Recognition of a DUF4402 domain-containing protein by a helical minibinder

The site on this DUF4402 domain-containing protein offers exposed strands, a short helix and loops bearing acidic side chains, with nonpolar groups scattered among them. A partner must cover this mixed surface while compensating the polar groups from which it displaces water. Here variants of a 69-residue helical minibinder are compared, each with the best design so far, called the template. All structures and all gains or losses in binding are computed, and none has been checked by experiment.

Target sequence: MKPIILFLFLVLSSAFARAQQSADSLLKIVLTPIQSIKVNAAQHEVNLEFDSTLDYTHGVISSQEDHLEVMSSQMYEVRVGASTDLTNQHESIDLNLINLTPSLGSIGEPRENINLSEVQLSLSDTHMIRSEQGDVKRSYNIDYKMEADNQLMNKTQGEYNTIITYTILSL

Starting binder: NPEIDALEAAARAATDEEGFEAVYLRLYDASQRESDIELRSRLYRIFSKFQKAAREYARRERARGGGRR

This is the structural model for those sequences.
């Protein structure tokens, strides 16, 4: 073999070799659980008014569209409870006449992994909404229904009040 | 849902005491029968708006038949 042919073969062989070098760096992210709930500021007061014979016969409803706004980085639950029975400081009306019905609000795409439960209002926090997925921003409607009942008969006229509290819990 | 659409239309069309009573009973009955929470919530929204209209009508009729201020 001629020396020039061997040299050209070695040079050509080296031209096809590819040297590769790599270096690694650790990328670390930290995800912190975040959740918040708020009541629509325009709906801070919900009024259920009995002002007709039909109201006293069939009850009354107040629909609060986009009543709750939630954010959660986690699966979450919303609970609802009241501070007292409905009271005018002398007489009271039982909370169990009030039922709350949640539905999907206008914010957030509909999805099937949200469980909605109708709640009879009580002093104890009761689960109302369970989501198997977090939400960056989602709203819920709440329909407040007060049943007609003989308990309302012979009550002193005027306003009976309570405070309703919505609580979000990460799951 | 054609039944709920019809109830919504009837609720908007009510203008007198007999009309309000008839629609009130239809909305009450439909809401009691409906087992789907989303459809029942839609009925409740219709019902809530209707009750406000019925109260406003009743207040105007009381003011017209009674004294003012």
């Amino acid at each position: 073999m001629k020396p020039i042919i061997l040299f050209l073969f070695l040079v050509l062989s080296s031209a096809f070799a590819r040297a590769q070098q790599s270096a690694d760096s650790l990328l670390k992210i930290v995800l912190t659980p975040i959740q918040s709930i708020k009541v629509n500021a325009a709906q801070h007061e919900v009024n259920l008014e009995f002002d007709s014979t039909l109201d006293y016969t069939h009850g009354v409803i107040s629909s609060q569209e986009d009543h709750l706004e939630v954010m959660s980085s986690q699966m979450y639950e919303v609970r609802v409870g009241a501070s007292t029975d409905l009271t005018n400081q002398h007489e009271s009306i039982d909370l169990n006449l009030i039922n709350l019905t949640p539905s999907l609000g206008s914010i957030g795409e509909p999805r099937e992994n949200i469980n909605l439960s109708e709640v009879q209002l009580s002093l104890s926090d009761t689960h109302m909404i369970r989501s198997e997925q977090g939400d960056v921003k989602r709203s819920y409607n709440i329909d407040y229904k007060m049943e007609a009942d003989n308990q309302l008969m012979n009550k002193t006229q005027g306003e009976y009040n309570t405070i309703i509290t919505y609580t979000i819990l990460s799951l | 849902n054609p039944e709920i659409d019809a109830l919504e239309a009837a609720a908007r069309a009510a203008t007198d005491e007999e009309g309000f009573e008839a629609v009130y009973l239809r909305l009450y009955d439909a809401s009691q029968r409906e087992s789907d929470i989303e459809l029942r919530s839609r009925l409740y929204r219709i019902f809530s708006k209707f009750q406000k209209a019925a109260r406003e009508y009743a207040r105007r009729e009381r003011a017209r038949g009674g004294g003012r201020r």

The first step changes binder alanine 58 to arginine, at a helix 3 position with no lasting target contact. The mutation is predicted to strengthen binding greatly, and this variant becomes the template. Arg58 forms salt bridges with target Asp51 and Asp55 and hydrogen bonds to the Asp51 backbone. Its length and positive charge probably let it use an acidic patch beyond alanine's reach.

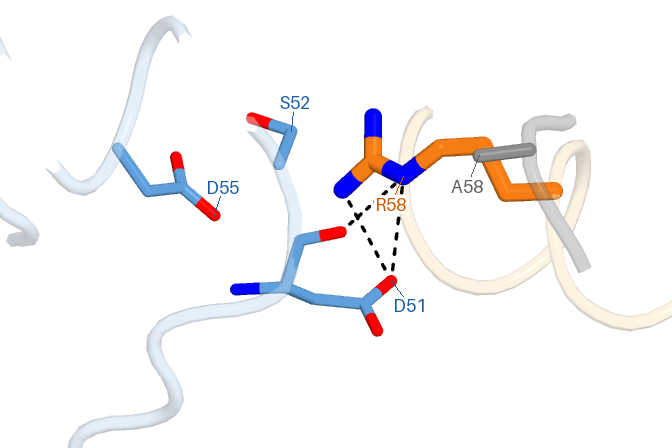
Alanine 58 to arginine, with the old side chain gray, the new one orange, and target Asp51, Ser52 and Asp55 blue. These views use one predicted model apiece and draw its polar contacts as dashes; the description keeps to bonds found in a majority of the models.

Glutamine 51 to lysine replaces a helix 3 amide that rests on target Val60 and hydrogen bonds to the backbone of Gly59 and Ile61. The predicted effect is strongly deleterious. Lysine pairs with target Asp55, but those backbone bonds vanish and binder Ser48 loses its hold on Ile61. A salt bridge seems a poor exchange for this network.

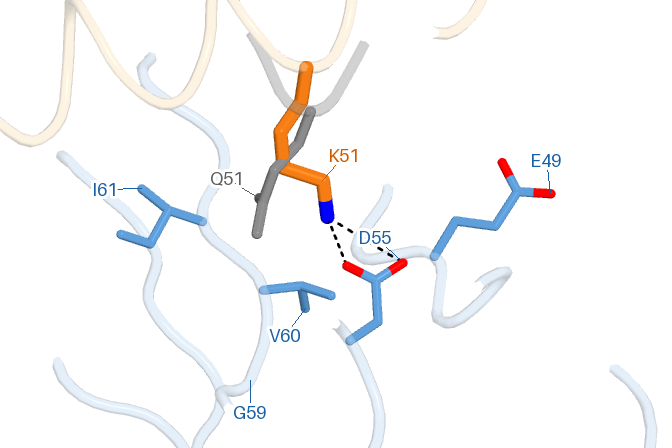
Glutamine 51 to lysine, with target Asp55, Gly59, Val60 and Ile61.

The next step combines isoleucine 37 to valine and arginine 62 to isoleucine, at opposite ends of helix 3. Ile37 lies against target Thr101, Pro102, Leu116 and Ser117, while Arg62 pairs with target Asp51. Binding is predicted to weaken sharply. The shorter valine only grazes Thr101 and Pro102, and Ile62 finds no partner; either loss could contribute.

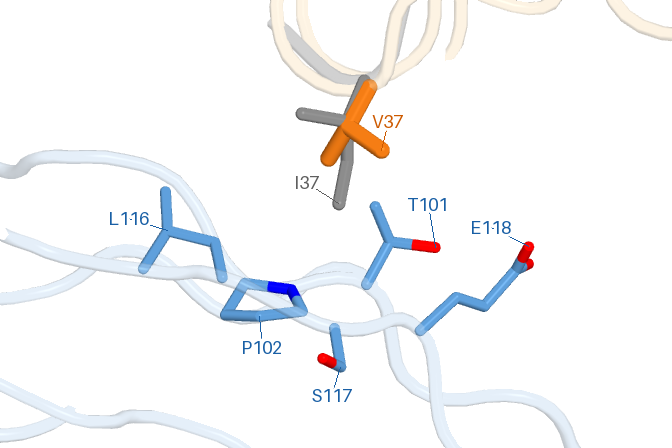
Isoleucine 37 to valine, with target Thr101, Pro102, Leu116 and Ser117.

Tyrosine 24 to arginine accompanies isoleucine 37 to leucine. From helix 2, the tyrosine touches target Leu54 and His58 and hydrogen bonds to Asp55 and nearby backbone. Together the mutations are predicted to be deleterious. Arg24 gains a salt bridge to Asp55 but leaves His58, and Leu37 trades target Thr101 and Pro102 for Glu118. Lost packing may outweigh the added attraction.

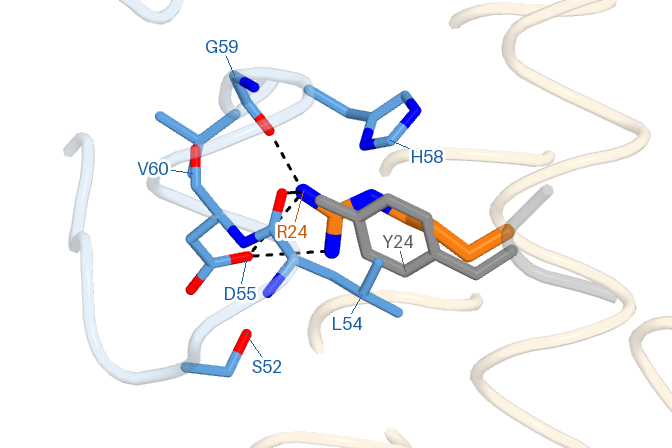
Tyrosine 24 to arginine, with target Leu54, Asp55 and His58.

Glutamate 38 to leucine and arginine 55 to lysine both alter helix 3, where Glu38 touches target Ser103 and Arg55 lies along target Glu49 and Asp51, pairing with the former. Much weaker binding is predicted. Leu38 makes no stable contact, Lys55 moves its charge pairing to target Asp51 and Asp55, and binder Arg62 loses its bridge. Conserving a charge need not conserve its partners.

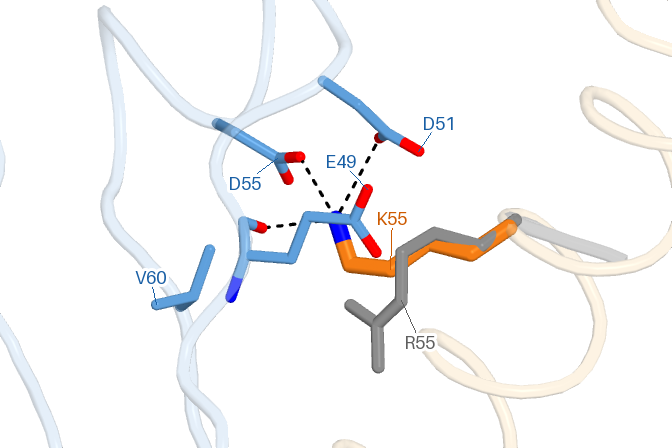
Arginine 55 to lysine, with target Glu49, Asp51 and Asp55.

Taken alone, glutamate 38 to leucine again replaces the side chain beside target Ser103. It is predicted to weaken binding, though less than the pair did. Leucine merely brushes target Leu116, so the lost polar contact plausibly matters, and the comparison suggests that Lys55 carries an additional cost.

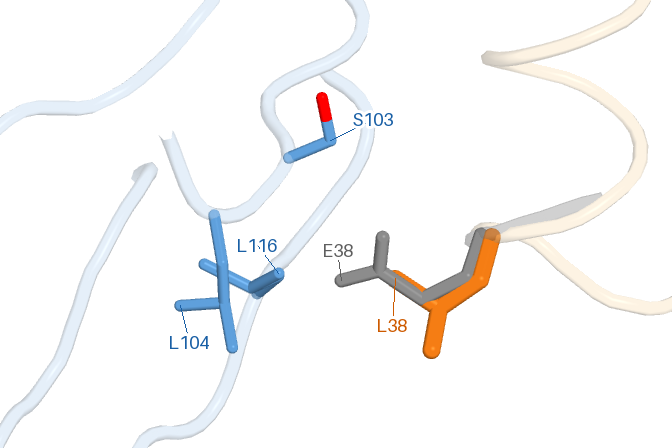
Glutamate 38 to leucine, with target Ser103, Leu104 and Leu116.

Glutamate 21 to leucine comes with arginine 40 to asparagine. Glu21, in helix 2, touches target Leu54, and Arg40, in helix 3, pairs with target Glu118. The combination is predicted to be highly deleterious. The binder cannot be placed reliably, so blaming the loss of that salt bridge remains conjecture.

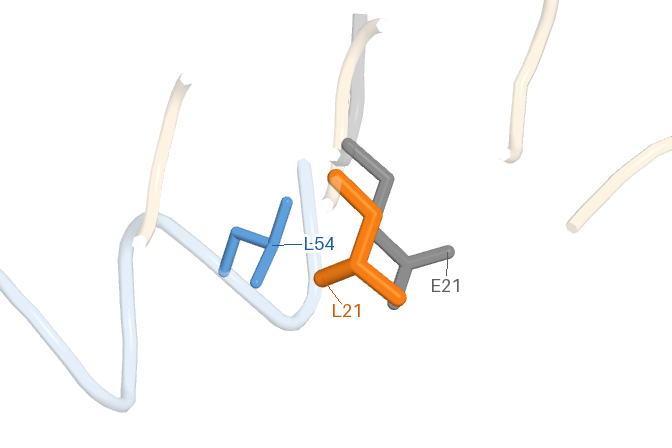
Glutamate 21 to leucine, with target Leu54.

Glutamate 17 to glutamine removes a charge from a helix 2 position without a regular target partner. The mutation is predicted to be neutral and is not kept. Glutamine also stays clear of the target, which probably explains the indifference.

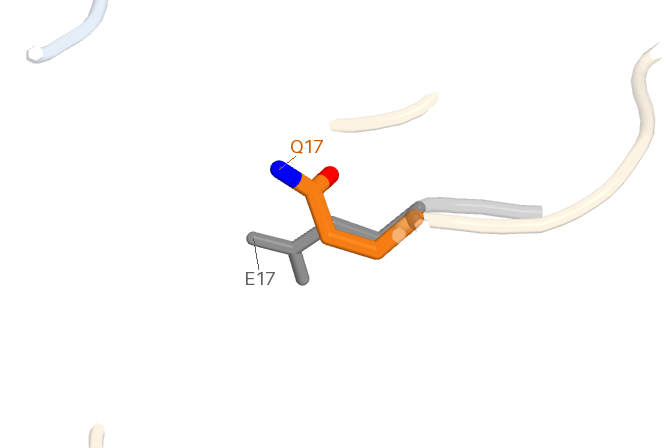
Glutamate 17 to glutamine, with no target residue near enough to draw.

Tyrosine 24 to methionine replaces the ring that meets target Leu54 and His58, along with its hydrogen bonding hydroxyl. Predicted binding is essentially unchanged, and the template stands. Methionine touches only Leu54, while binder Gln51 gains a hydrogen bond to target Asp55, perhaps offsetting the loss.

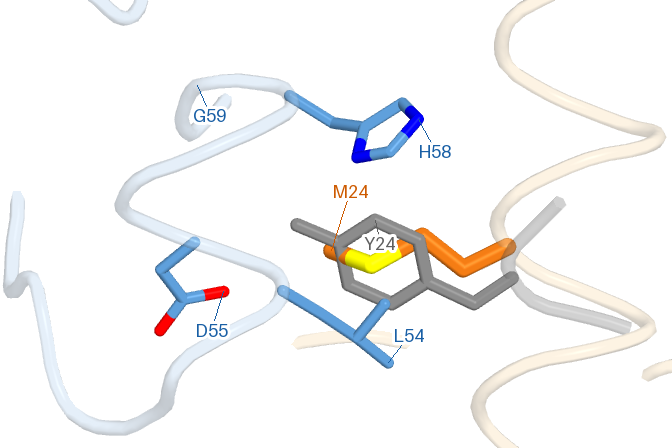
Tyrosine 24 to methionine, with target Leu54, Asp55 and His58.

In helix 3, tyrosine 44 to methionine changes a residue spanning target Ile61, Thr101, Asp143 and Lys145. This is predicted to weaken binding. Methionine reaches the same residues, so the contacts do not explain the result, although a flat, rigid ring may cover these strands better.

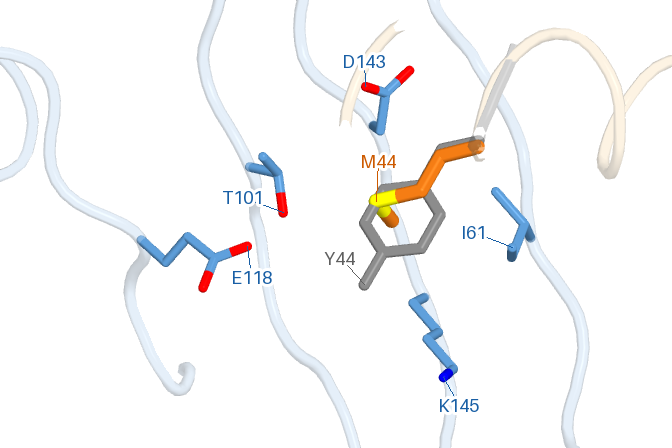
Tyrosine 44 to methionine, with target Ile61, Thr101, Asp143 and Lys145.

Tyrosine 44 to glutamate with arginine 62 to leucine changes that same ring and a partner of target Asp51. A large loss of binding is predicted, and no trustworthy arrangement of the complex emerges. Repulsion between Glu44 and target Asp143 is plausible, but neither mutation is isolated.

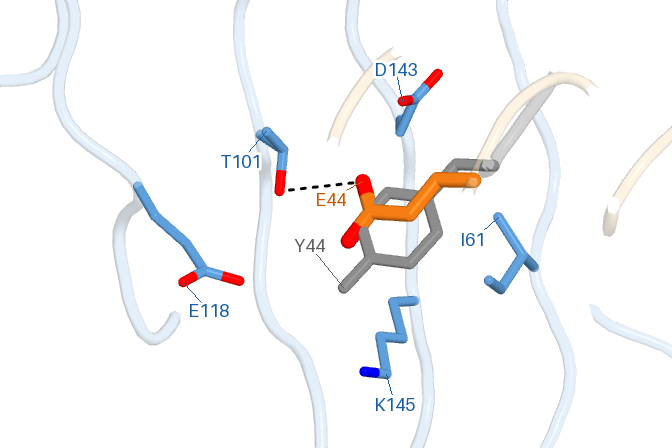
Tyrosine 44 to glutamate, with target Ile61, Thr101, Asp143 and Lys145.

Another step joins tyrosine 28 to methionine, in helix 2 against target His58, with glutamine 51 to arginine, at the backbone of target Gly59 and Ile61. The pair is predicted to weaken binding severely. Met28 keeps His58 and adds Ile61, while Arg51 turns toward target Asp51 and Asp55. As with lysine, binder positions 48 and 51 lose their bonds to Ile61, suggesting a shared cause.

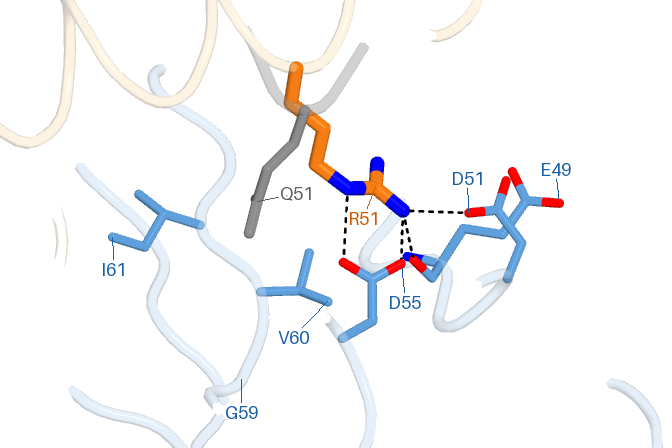
Glutamine 51 to arginine, with target Asp51, Asp55, Gly59 and Ile61.

Tyrosine 24 to phenylalanine and isoleucine 37 to methionine revisit the contacts around target Leu54 and Leu116, respectively. They are predicted to be beneficial, and both enter the template. Phe24 retains target Leu54 and His58, binder Gln51 picks up target Asp55, and Met37 lies across target Thr101, Leu116 and Glu118. The hydroxyl appears dispensable and flexible methionine may fit its patch better, but the credit cannot be divided.

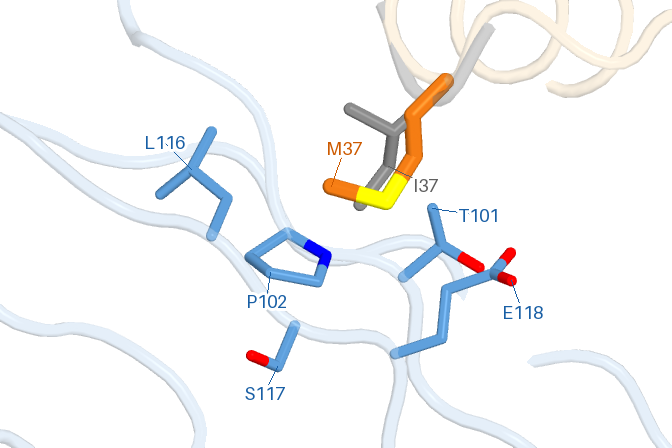
Isoleucine 37 to methionine, with target Thr101, Leu116 and Glu118.

Glutamate 21 to isoleucine exchanges the charged neighbor of target Leu54 for a nonpolar one. The prediction is neutral, so glutamate stays. Isoleucine makes the same contact, apparently gaining little from its hydrophobicity.

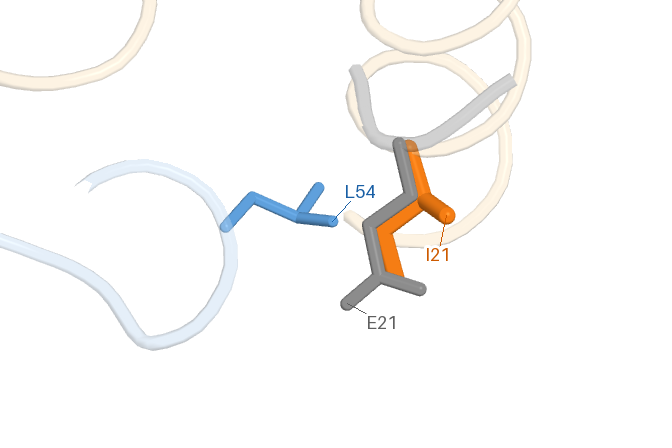
Glutamate 21 to isoleucine, with target Leu54.

Glutamate 21 to alanine shortens that neighbor of Leu54, while arginine 62 to glutamate reverses the charge facing target Asp51. Little change in binding is predicted, and neither is retained. Ala21 scarcely reaches Leu54 and Glu62 has no persistent partner. The Arg62 bridge thus seems expendable, hinting that valine 37 and glutamate 44 were the costlier members of their pairs.

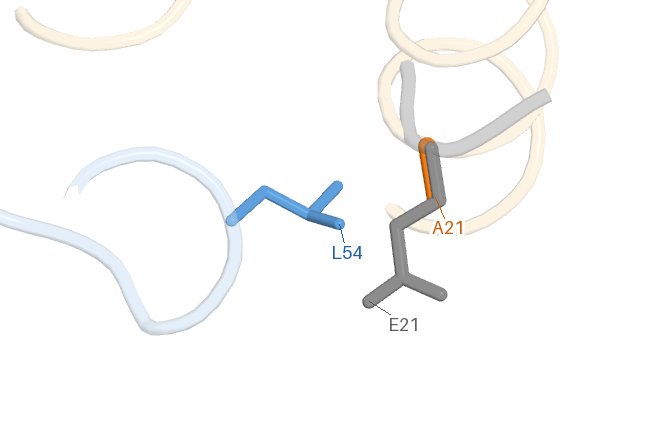
Glutamate 21 to alanine, with target Leu54.

Phenylalanine 24 to methionine and arginine 40 to aspartate replace the ring on target Leu54 and His58 and the partner of target Glu118. The step is predicted to be strongly deleterious, leaving no dependable model of the contacts. Since methionine 24 was tolerated earlier, an acid facing Glu118 is the likelier cause.

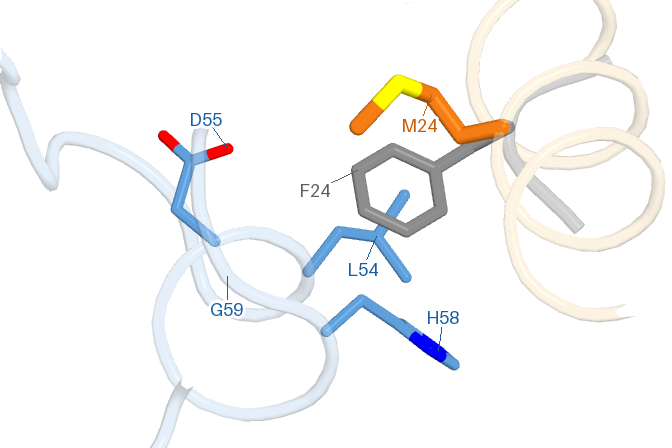
Phenylalanine 24 to methionine, with target Leu54 and His58.

Tyrosine 28 to phenylalanine removes the hydroxyl from a ring resting on target His58. This is predicted to leave binding about the same and is not adopted. The contact persists, suggesting that the ring suffices.

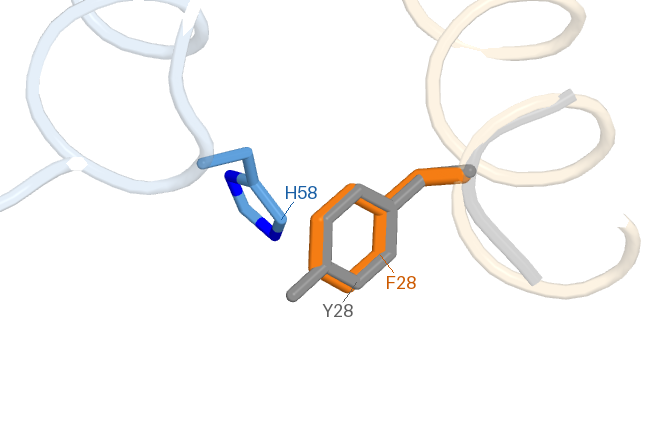
Tyrosine 28 to phenylalanine, with target His58.

Serine 41 to alanine and tyrosine 44 to isoleucine alter adjacent turns of helix 3. The serine hydrogen bonds to target Ser103 and Asp143, beside the strand surface under the tyrosine. Predicted binding falls steeply. Ala41 loses both bonds, and Ile44 keeps only target Ile61 and Asp143. Binder Met37 also loses contacts, so the disturbance may spread along the helix.

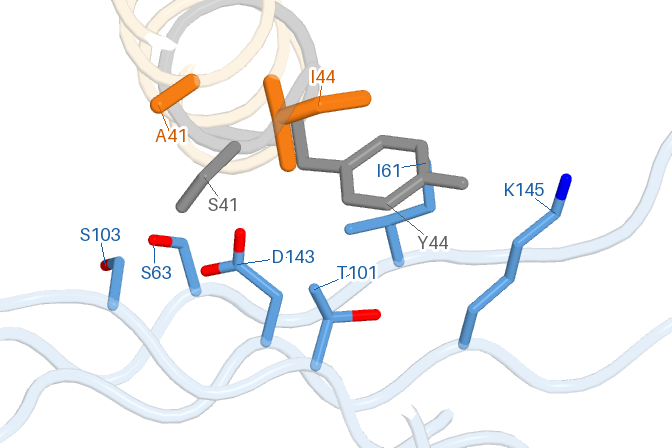
Serine 41 to alanine and tyrosine 44 to isoleucine, with target Ile61, Ser103 and Asp143.

Phenylalanine 47 to methionine and phenylalanine 50 to leucine replace two helix 3 rings, the first touching target Ile61 and the second lacking a consistent target contact. The pair is predicted to strengthen binding and joins the template. Met47 keeps Ile61 and Leu50 remains off the interface. Elsewhere binder Leu25 settles against target Leu54 and His58, while hydrogen bonds from binder Gln32 and Arg45 disappear. The helices may repack, but the contacts give no clear explanation.

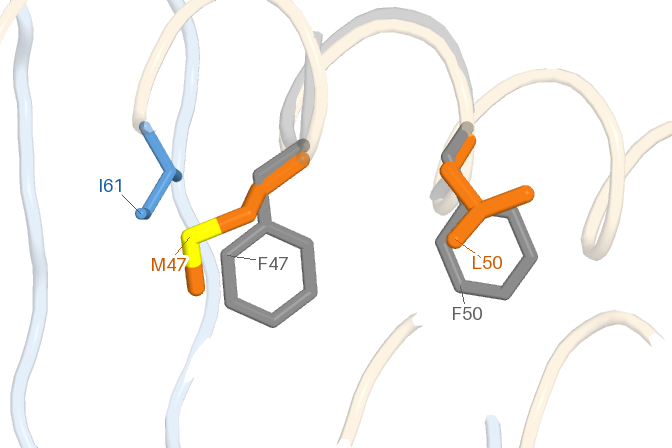
Phenylalanine 47 to methionine and phenylalanine 50 to leucine, with target Ile61.

The best design overall carries Phe24, Met37, Met47, Leu50 and Arg58, and is predicted to bind much more strongly than the start.

Final binder: NPEIDALEAAARAATDEEGFEAVFLRLYDASQRESDMELRSRLYRIMSKLQKAAREYRRRERARGGGRR

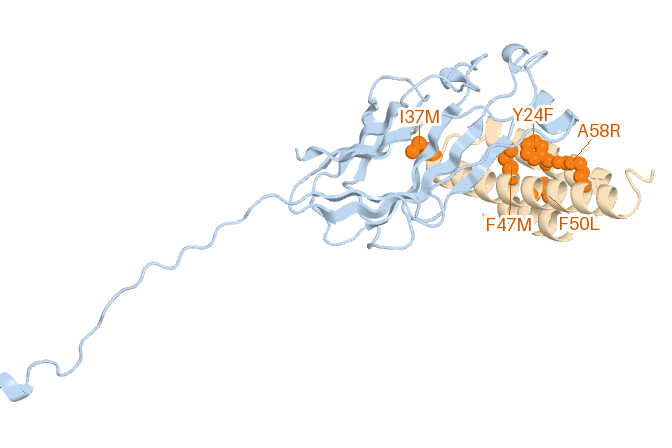
The final complex, with the target pale blue, the binder pale orange and side chains differing from the start as orange spheres.

The predictions favor a binder whose helix 3 meets the target strands with uncharged polar groups and a ring: Ser48 and Gln51 at the backbone around target Ile61, Ser41 at target Ser103 and Asp143, and Tyr44 between them. Arginines at binder positions 40, 55 and 58 suit the surrounding acids, with the clearest evidence at 58, and glutamate is preferred to leucine at 38. Nonpolar packing completes the interface, with Phe24 and a ring at 28 on the target helix, Met37 on target Leu116 and Met47 on target Ile61, though both methionines arrive only in paired mutations. Binder positions 17, 21 and 62 appear tolerant. The predictions disfavor a positive charge at 51 and loss of the ring at 44 and, less certainly, shorter side chains at 37, 40 and 55.